# Swaps in a minibinder against a WhiB family regulator

The target is a WhiB family transcriptional regulator from Mycobacteroides abscessus.

Target sequence: MIAKHYELQWHCYMIHQMRRNKVPVSRIADALQWHPRRVYRALKRPAPPRPPEMSLVWRGHALCFGADPRLWVGAGEHHSPTDIAEAKRICSMCPVRAACLGEALENNEPGGVWGGLTEDERQALKTGSVDSLAG

Starting binder, 63 residues: MSKRKREVFERLLARLYAYKEKNGLSEKTANEFIAWIRAMVENDVDDDDDLDDLKDDIIYFLQ

Here is the predicted structure of the unmutated complex.
Amino acid sequence: MIAKHYELQWHCYMIHQMRRNKVPVSRIADALQWHPRRVYRALKRPAPPRPPEMSLVWRGHALCFGADPRLWVGAGEHHSPTDIAEAKRICSMCPVRAACLGEALENNEPGGVWGGLTEDERQALKTGSVDSLAG
Amino acid sequence: MSKRKREVFERLLARLYAYKEKNGLSEKTANEFIAWIRAMVENDVDDDDDLDDLKDDIIYFLQ
Repeated sequence: MIAKHYELQWHCYMIHQMRRNKVPVSRIADALQWHPRRVYRALKRPAPPRPPEMSLVWRGHALCFGADPRLWVGAGEHHSPTDIAEAKRICSMCPVRAACLGEALENNEPGGVWGGLTEDERQALKTGSVDSLAG
Repeated sequence: MSKRKREVFERLLARLYAYKEKNGLSEKTANEFIAWIRAMVENDVDDDDDLDDLKDDIIYFLQ
């Protein structure tokens, strides 16, 4: 399986980061297309370090590589729901989906569909954690 | 690290350096990947079949 171990490390790293941000497990599971049981299992292990940034390596394995970029980023200021849905469908099959999403989250990528998630969806994975004085 | 894990690690290291030379991977990125490979070989495999699967996956990833 292409990139299986690199992808698993990105998944586990992201899961721990999202839990630190207090994102509910159900939302994490939906975003990563994992069963919640698998998410809980990942949380029982120590958080892995951030994976190395290997975009020069993994981009060549991405299913969007060489495809029409408008599906993922829109045309001008318009990004149709139909194109978003198609981009998400393709990302759901991508062998480097976790690396793609992980780097987009780490780099705060504005706009577009990265790793199968829109900007709003990616922000929701960060908003469960506030710079809180709650206490 | 076991003798077999050391042999696999050394083979993966050789593949990474070949990839680095061919594709111009920075020293920093290569060192981060070396650390990642070492951790995976030491900590994330249970038996020789898992170790061989890890080896094959990384070799293919670095094509």

All structures and binding outcomes here are computed predictions, not measurements.

1. The T29E candidate is set against the baseline, the starting binder, and its predicted binding is inferior. The swap replaces a small polar side chain in the binder's second helix with a longer, negatively charged one. Neither design is placed reliably on the target, so there are no contacts to explain the result. The baseline stays.

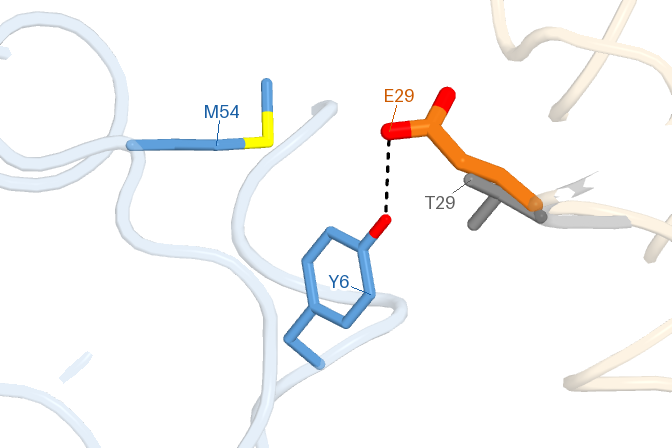
T29E near target Y6 and M54, with the old binder overlaid on the new pose, the old side chain gray, the new one orange and target residues blue. Dashes in these pictures mark polar contacts in a single prediction; some don't hold up in repeat predictions, and the text doesn't count them.

2. With E32M+D57E in place, binding is predicted to be weaker than for the baseline. The binder's second helix trades an acid for a nonpolar methionine, while an acid in its third helix grows by one carbon. The pose is uncertain before and after, and neither swap can be blamed alone. Both are dropped.

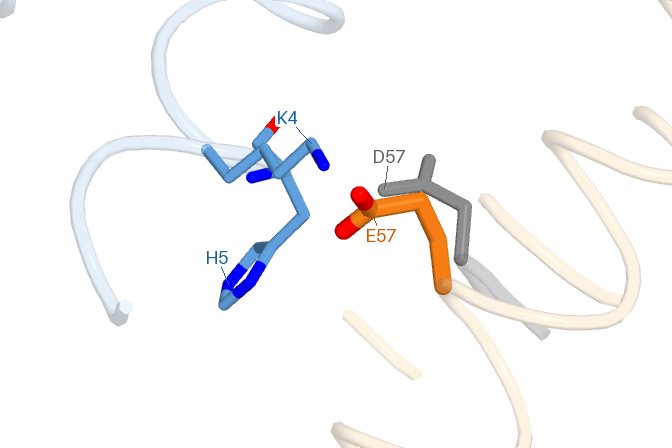
D57E near target K4 and H5, with the old binder overlaid on the new pose.

3. A change is made to the binder: F33V. The computed outcome for binding is a decline. An aromatic ring in the second helix gives way to a short, branched side chain that is less suited to helices. Lost bulk or a less stable helix could matter, but no dependable pose is available to show either. F33 stays.

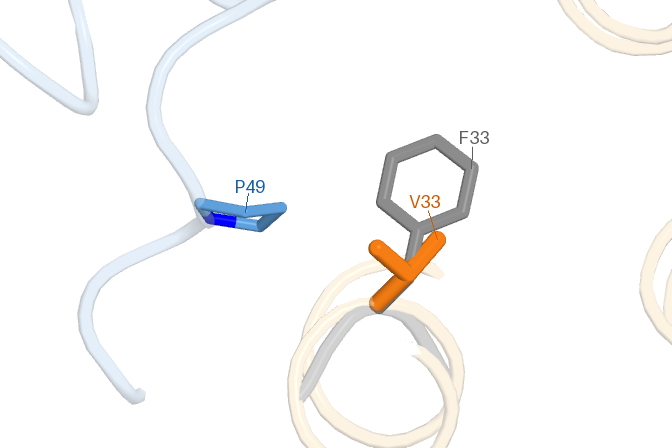
F33V near target P49, with the old binder overlaid on the new pose.

4. The modelled interaction between the target and the W36I+D57E candidate suffers. Isoleucine keeps binder position 36, in the second helix, nonpolar but gives up tryptophan's broad ring and hydrogen-bond donor. D57E has now appeared in two losing pairs, though never alone. The binder's placement remains unresolved, and the baseline is unchanged.

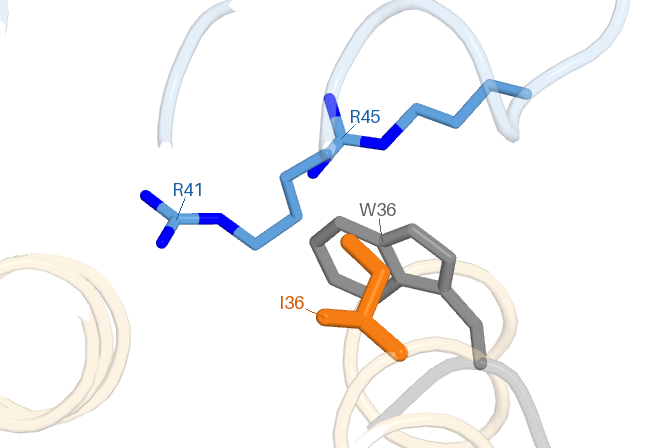
W36I near target R41 and R45, with the old binder overlaid on the new pose.

5. For the W36R+L62F candidate, the predicted strength of binding shrinks. A flexible, positively charged side chain replaces the binder's tryptophan, and a ring replaces leucine near the end of the third helix. With no trustworthy contacts for either design, the cause is open. Neither swap is kept.

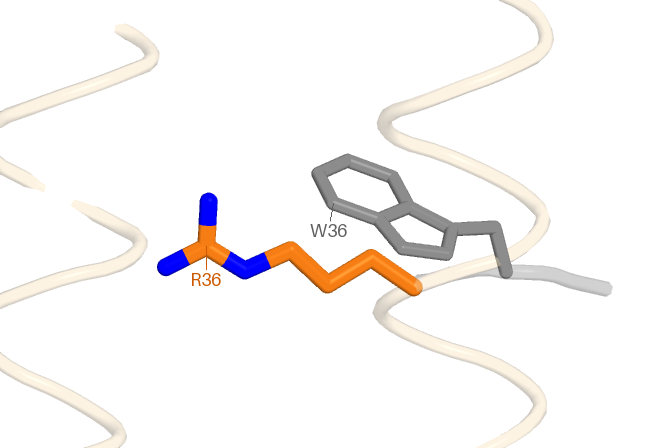
W36R, with the old binder overlaid on the new pose and no target residue close enough to draw.

6. Looked at F61R today. Predicted call: reduces binding. The swap puts a positive charge in place of a nonpolar ring in the binder's third helix. That would be costly if the position needs to be buried, but the poses are too uncertain to tell. The baseline keeps F61.

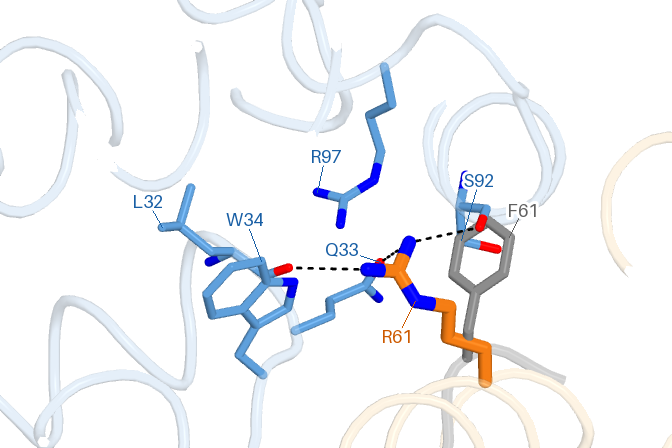
F61R near target L32, Q33, W34, S92 and R97, with the old binder overlaid on the new pose.

7. The F61I candidate is compared with the baseline, and its computed binding is inferior. Isoleucine is nonpolar, so added charge cannot account for both losses at this binder position. Reach or shape may matter too, although no reliable contacts support that inference. The swap is discarded.

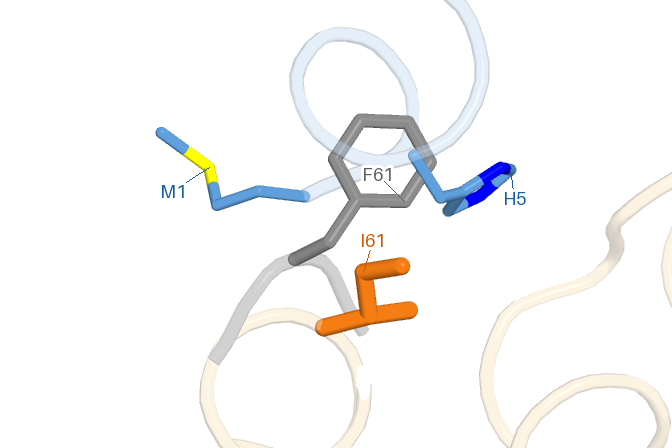
F61I near target M1 and H5, with the old binder overlaid on the new pose.

8. With L25W+T29D in place, expected binding is weaker than for the baseline. A binder loop gains a bulky ring, and the second helix gains a short acid. Both acids tried at position 29 have appeared in losing candidates, but this one shares its result with L25W. There is still no settled pose, and the baseline stands.

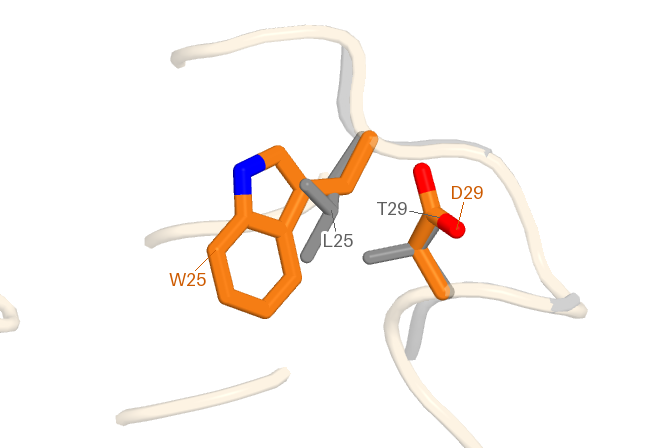
L25W+T29D, with the old binder overlaid on the new pose and no target residue close enough to draw.

9. The binder receives F61A, and the predicted outcome for binding is a decline. Alanine suits a helix well but leaves only a methyl group where the ring was. This suggests that helix preference alone is not enough here, though the uncertain placement hides what the ring might contribute. F61 is retained.

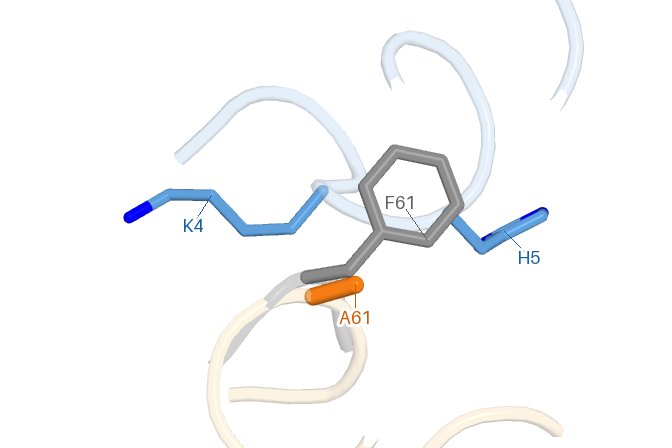
F61A near target K4 and H5, with the old binder overlaid on the new pose.

10. The computed interaction between the target and the T29D+D57A candidate suffers. The binder gains an acid in its second helix and loses one from its third, so its net charge is unchanged. Neither design docks convincingly, and the two effects cannot be separated. The baseline keeps T29 and D57.

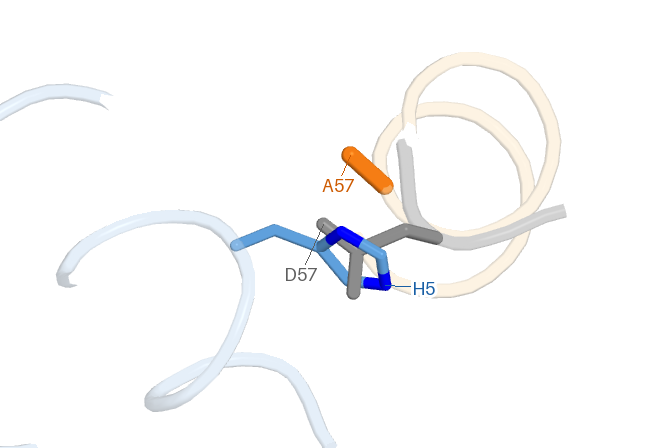
D57A near target H5, with the old binder overlaid on the new pose.

11. For the W36S candidate, the modelled strength of binding shrinks. Here the binder's tryptophan is swapped alone, so the loss belongs to this position. Small, polar serine offers little surface for packing, a plausible cost that the unreliable poses cannot confirm. W36 stays.

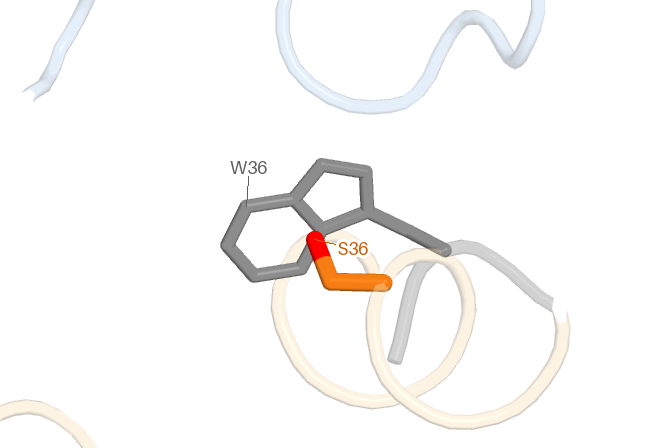
W36S, with the old binder overlaid on the new pose and no target residue close enough to draw.

12. Looked at E32Q+F61H today. Predicted call: reduces binding. Glutamine removes a charge from the binder's second helix with little change in size, while histidine puts a smaller, more polar ring at position 61. No firm contacts emerge to distinguish their effects. Both swaps are set aside.

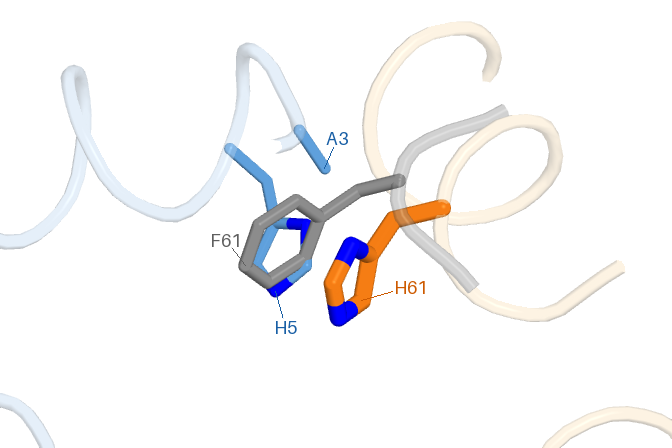
F61H near target A3 and H5, with the old binder overlaid on the new pose.

13. Set against the baseline, the F33L+L62R candidate has inferior predicted binding. The binder loses an aromatic ring from its second helix and exchanges a nonpolar side chain for a charged one in its third. Leucine suits helices, but with L62R alongside and the pose unresolved, it says little about why F33V lost. The starting binder remains the baseline.

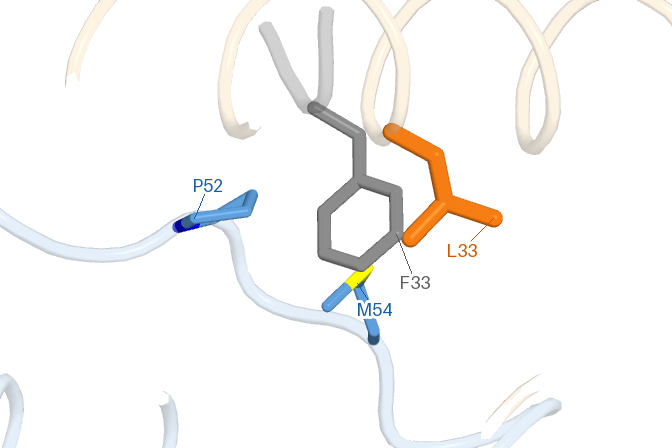
F33L near target P52 and M54.

14. With D44M in place, predicted binding is far stronger than for the baseline. A short acid in a binder loop becomes a flexible, nonpolar side chain, and the binder now takes a well-defined position on the target. M44 itself only grazes target H5, so its contacts do not explain so large a gain. Removing a charge from this acid-rich stretch may help the binder settle, but that is an inference. The D44M candidate becomes the baseline.

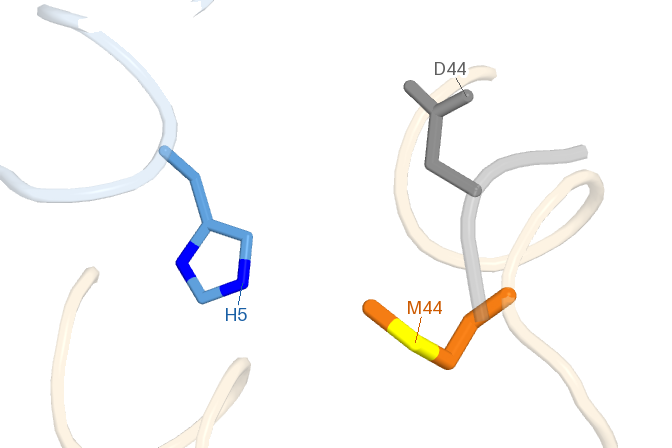
D44M near target H5.

15. A change is made to the new baseline: F61K. The predicted outcome for binding is a steep decline. Binder F61 rests against target A3, Y6, V57, W58 and H61, with a backbone hydrogen bond to H61. With lysine, the defined pose is lost. This largely nonpolar patch probably accommodates a charge poorly, and a need for extensive nonpolar packing would also fit the earlier losses with arginine, histidine, alanine and the shorter, branched isoleucine. The baseline keeps M44 and F61.

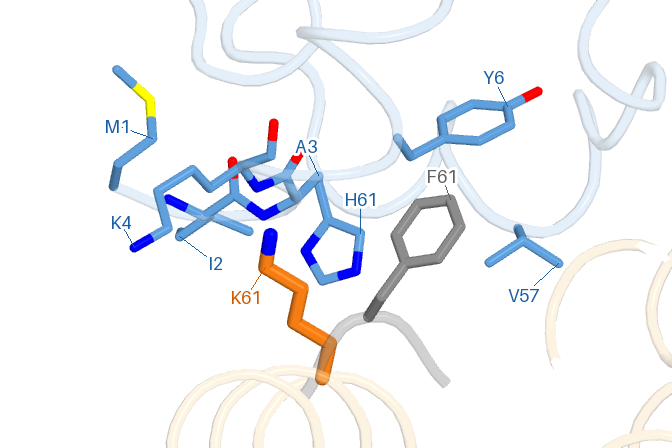
F61K near target M1, I2, A3, K4, Y6, V57 and H61, with the candidate overlaid on the baseline's pose.

16. The modelled interaction between the target and the E32M+W36Y candidate suffers badly. In the baseline, binder E32 only brushes target P52, whereas binder W36 lies against target H5, Y6 and P52 and hydrogen-bonds to Q9. The candidate has no dependable pose. Tyrosine's smaller ring and differently placed donor may fail to supply both packing and bond, which would agree with the loss for W36S. W36Y is the likelier cause, but the pair does not isolate it. Neither swap is carried forward.

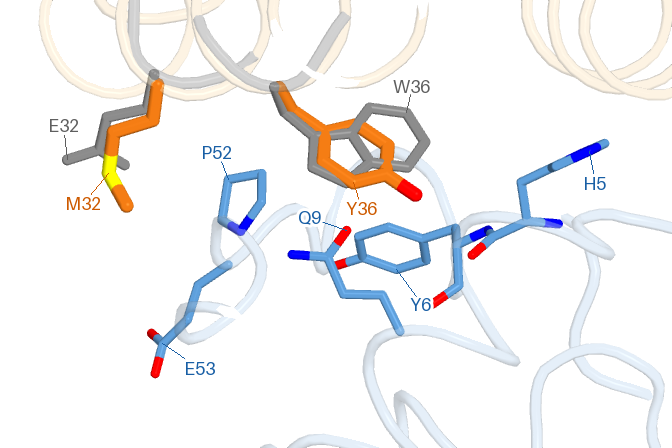
W36Y+E32M near target H5, Y6, Q9, P52 and E53, with the candidate overlaid on the baseline's pose.

17. For the F33Y+F61M candidate, the predicted strength of binding grows greatly. Binder F33 leans on target M54, and Y33 keeps that contact while also reaching target V57. Binder M61 retains the contacts of F61 with target A3, Y6 and V57 and adds M54, but gives up W58 and H61, including the backbone hydrogen bond. Both new side chains thus meet target M54 and V57. A long, flexible, nonpolar methionine may fit beside the slightly larger tyrosine to cover this patch more snugly, though neither swap can take the credit alone. Both are kept.

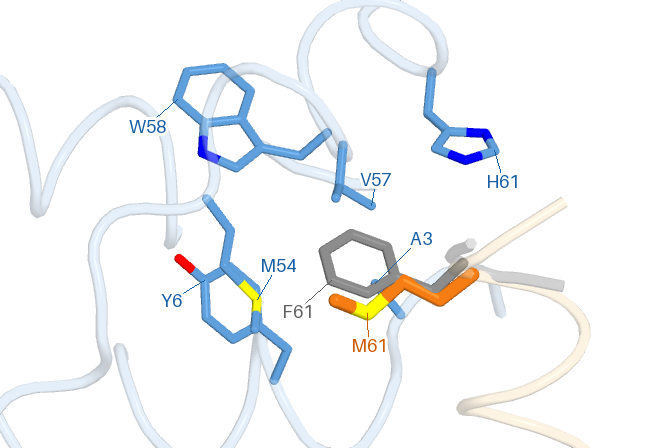
F61M near target A3, Y6, M54, V57, W58 and H61.

The best design overall is D44M+F33Y+F61M, which has a confidently modelled interface and is predicted to bind far better than the starting binder.

Final binder: MSKRKREVFERLLARLYAYKEKNGLSEKTANEYIAWIRAMVENMVDDDDDLDDLKDDIIYMLQ

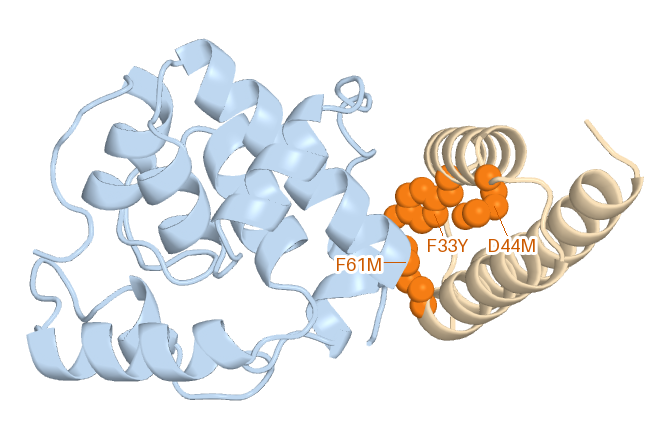
The whole final complex, with the target pale blue, the binder pale orange and the side chains that differ from the start shown as orange spheres.

The predictions favor a binder that covers the target's N-terminal residues together with the stretch from P52 to V57. Around target M54 and V57, they favor sizeable, uncharged side chains. Binder Y33 and M61 contact both, M61 also reaches target A3 and Y6, and binder Y19 and L62 add packing against V57. Position 33 does best with an aromatic ring and position 61 with a long nonpolar side chain, with tyrosine and methionine favored as a pair. Binder position 36 favors tryptophan, which spans target Y6, P52 and M54 while hydrogen-bonding to Q9.

At the target's N-terminus, the favored design mixes acids with nonpolar packing. Binder D53 forms a salt bridge with target K4. Binder D57 sits against target A3, K4 and H5, hydrogen-bonding to their backbone and to the H5 side chain, a role that plausibly suits a short acid. Binder M40 and L54 rest on target H5, and binder Y60 on target I2. Positions 19, 40, 53, 54 and 60 are never varied, so their preferences rest on the modelled structure alone. Methionine is strongly favored over aspartate at binder position 44, although it is not among the final design's main contacts.

The predictions argue against a positive charge or a short side chain at binder position 61, against replacing W36, and against valine at 33 or glutamate at 29. Swaps at D57 and L62 appear only in losing pairs, which is weaker evidence. Apart from F61K and E32M+W36Y, all the losses come from designs without a reliable pose, so they are less certain guides to this interface.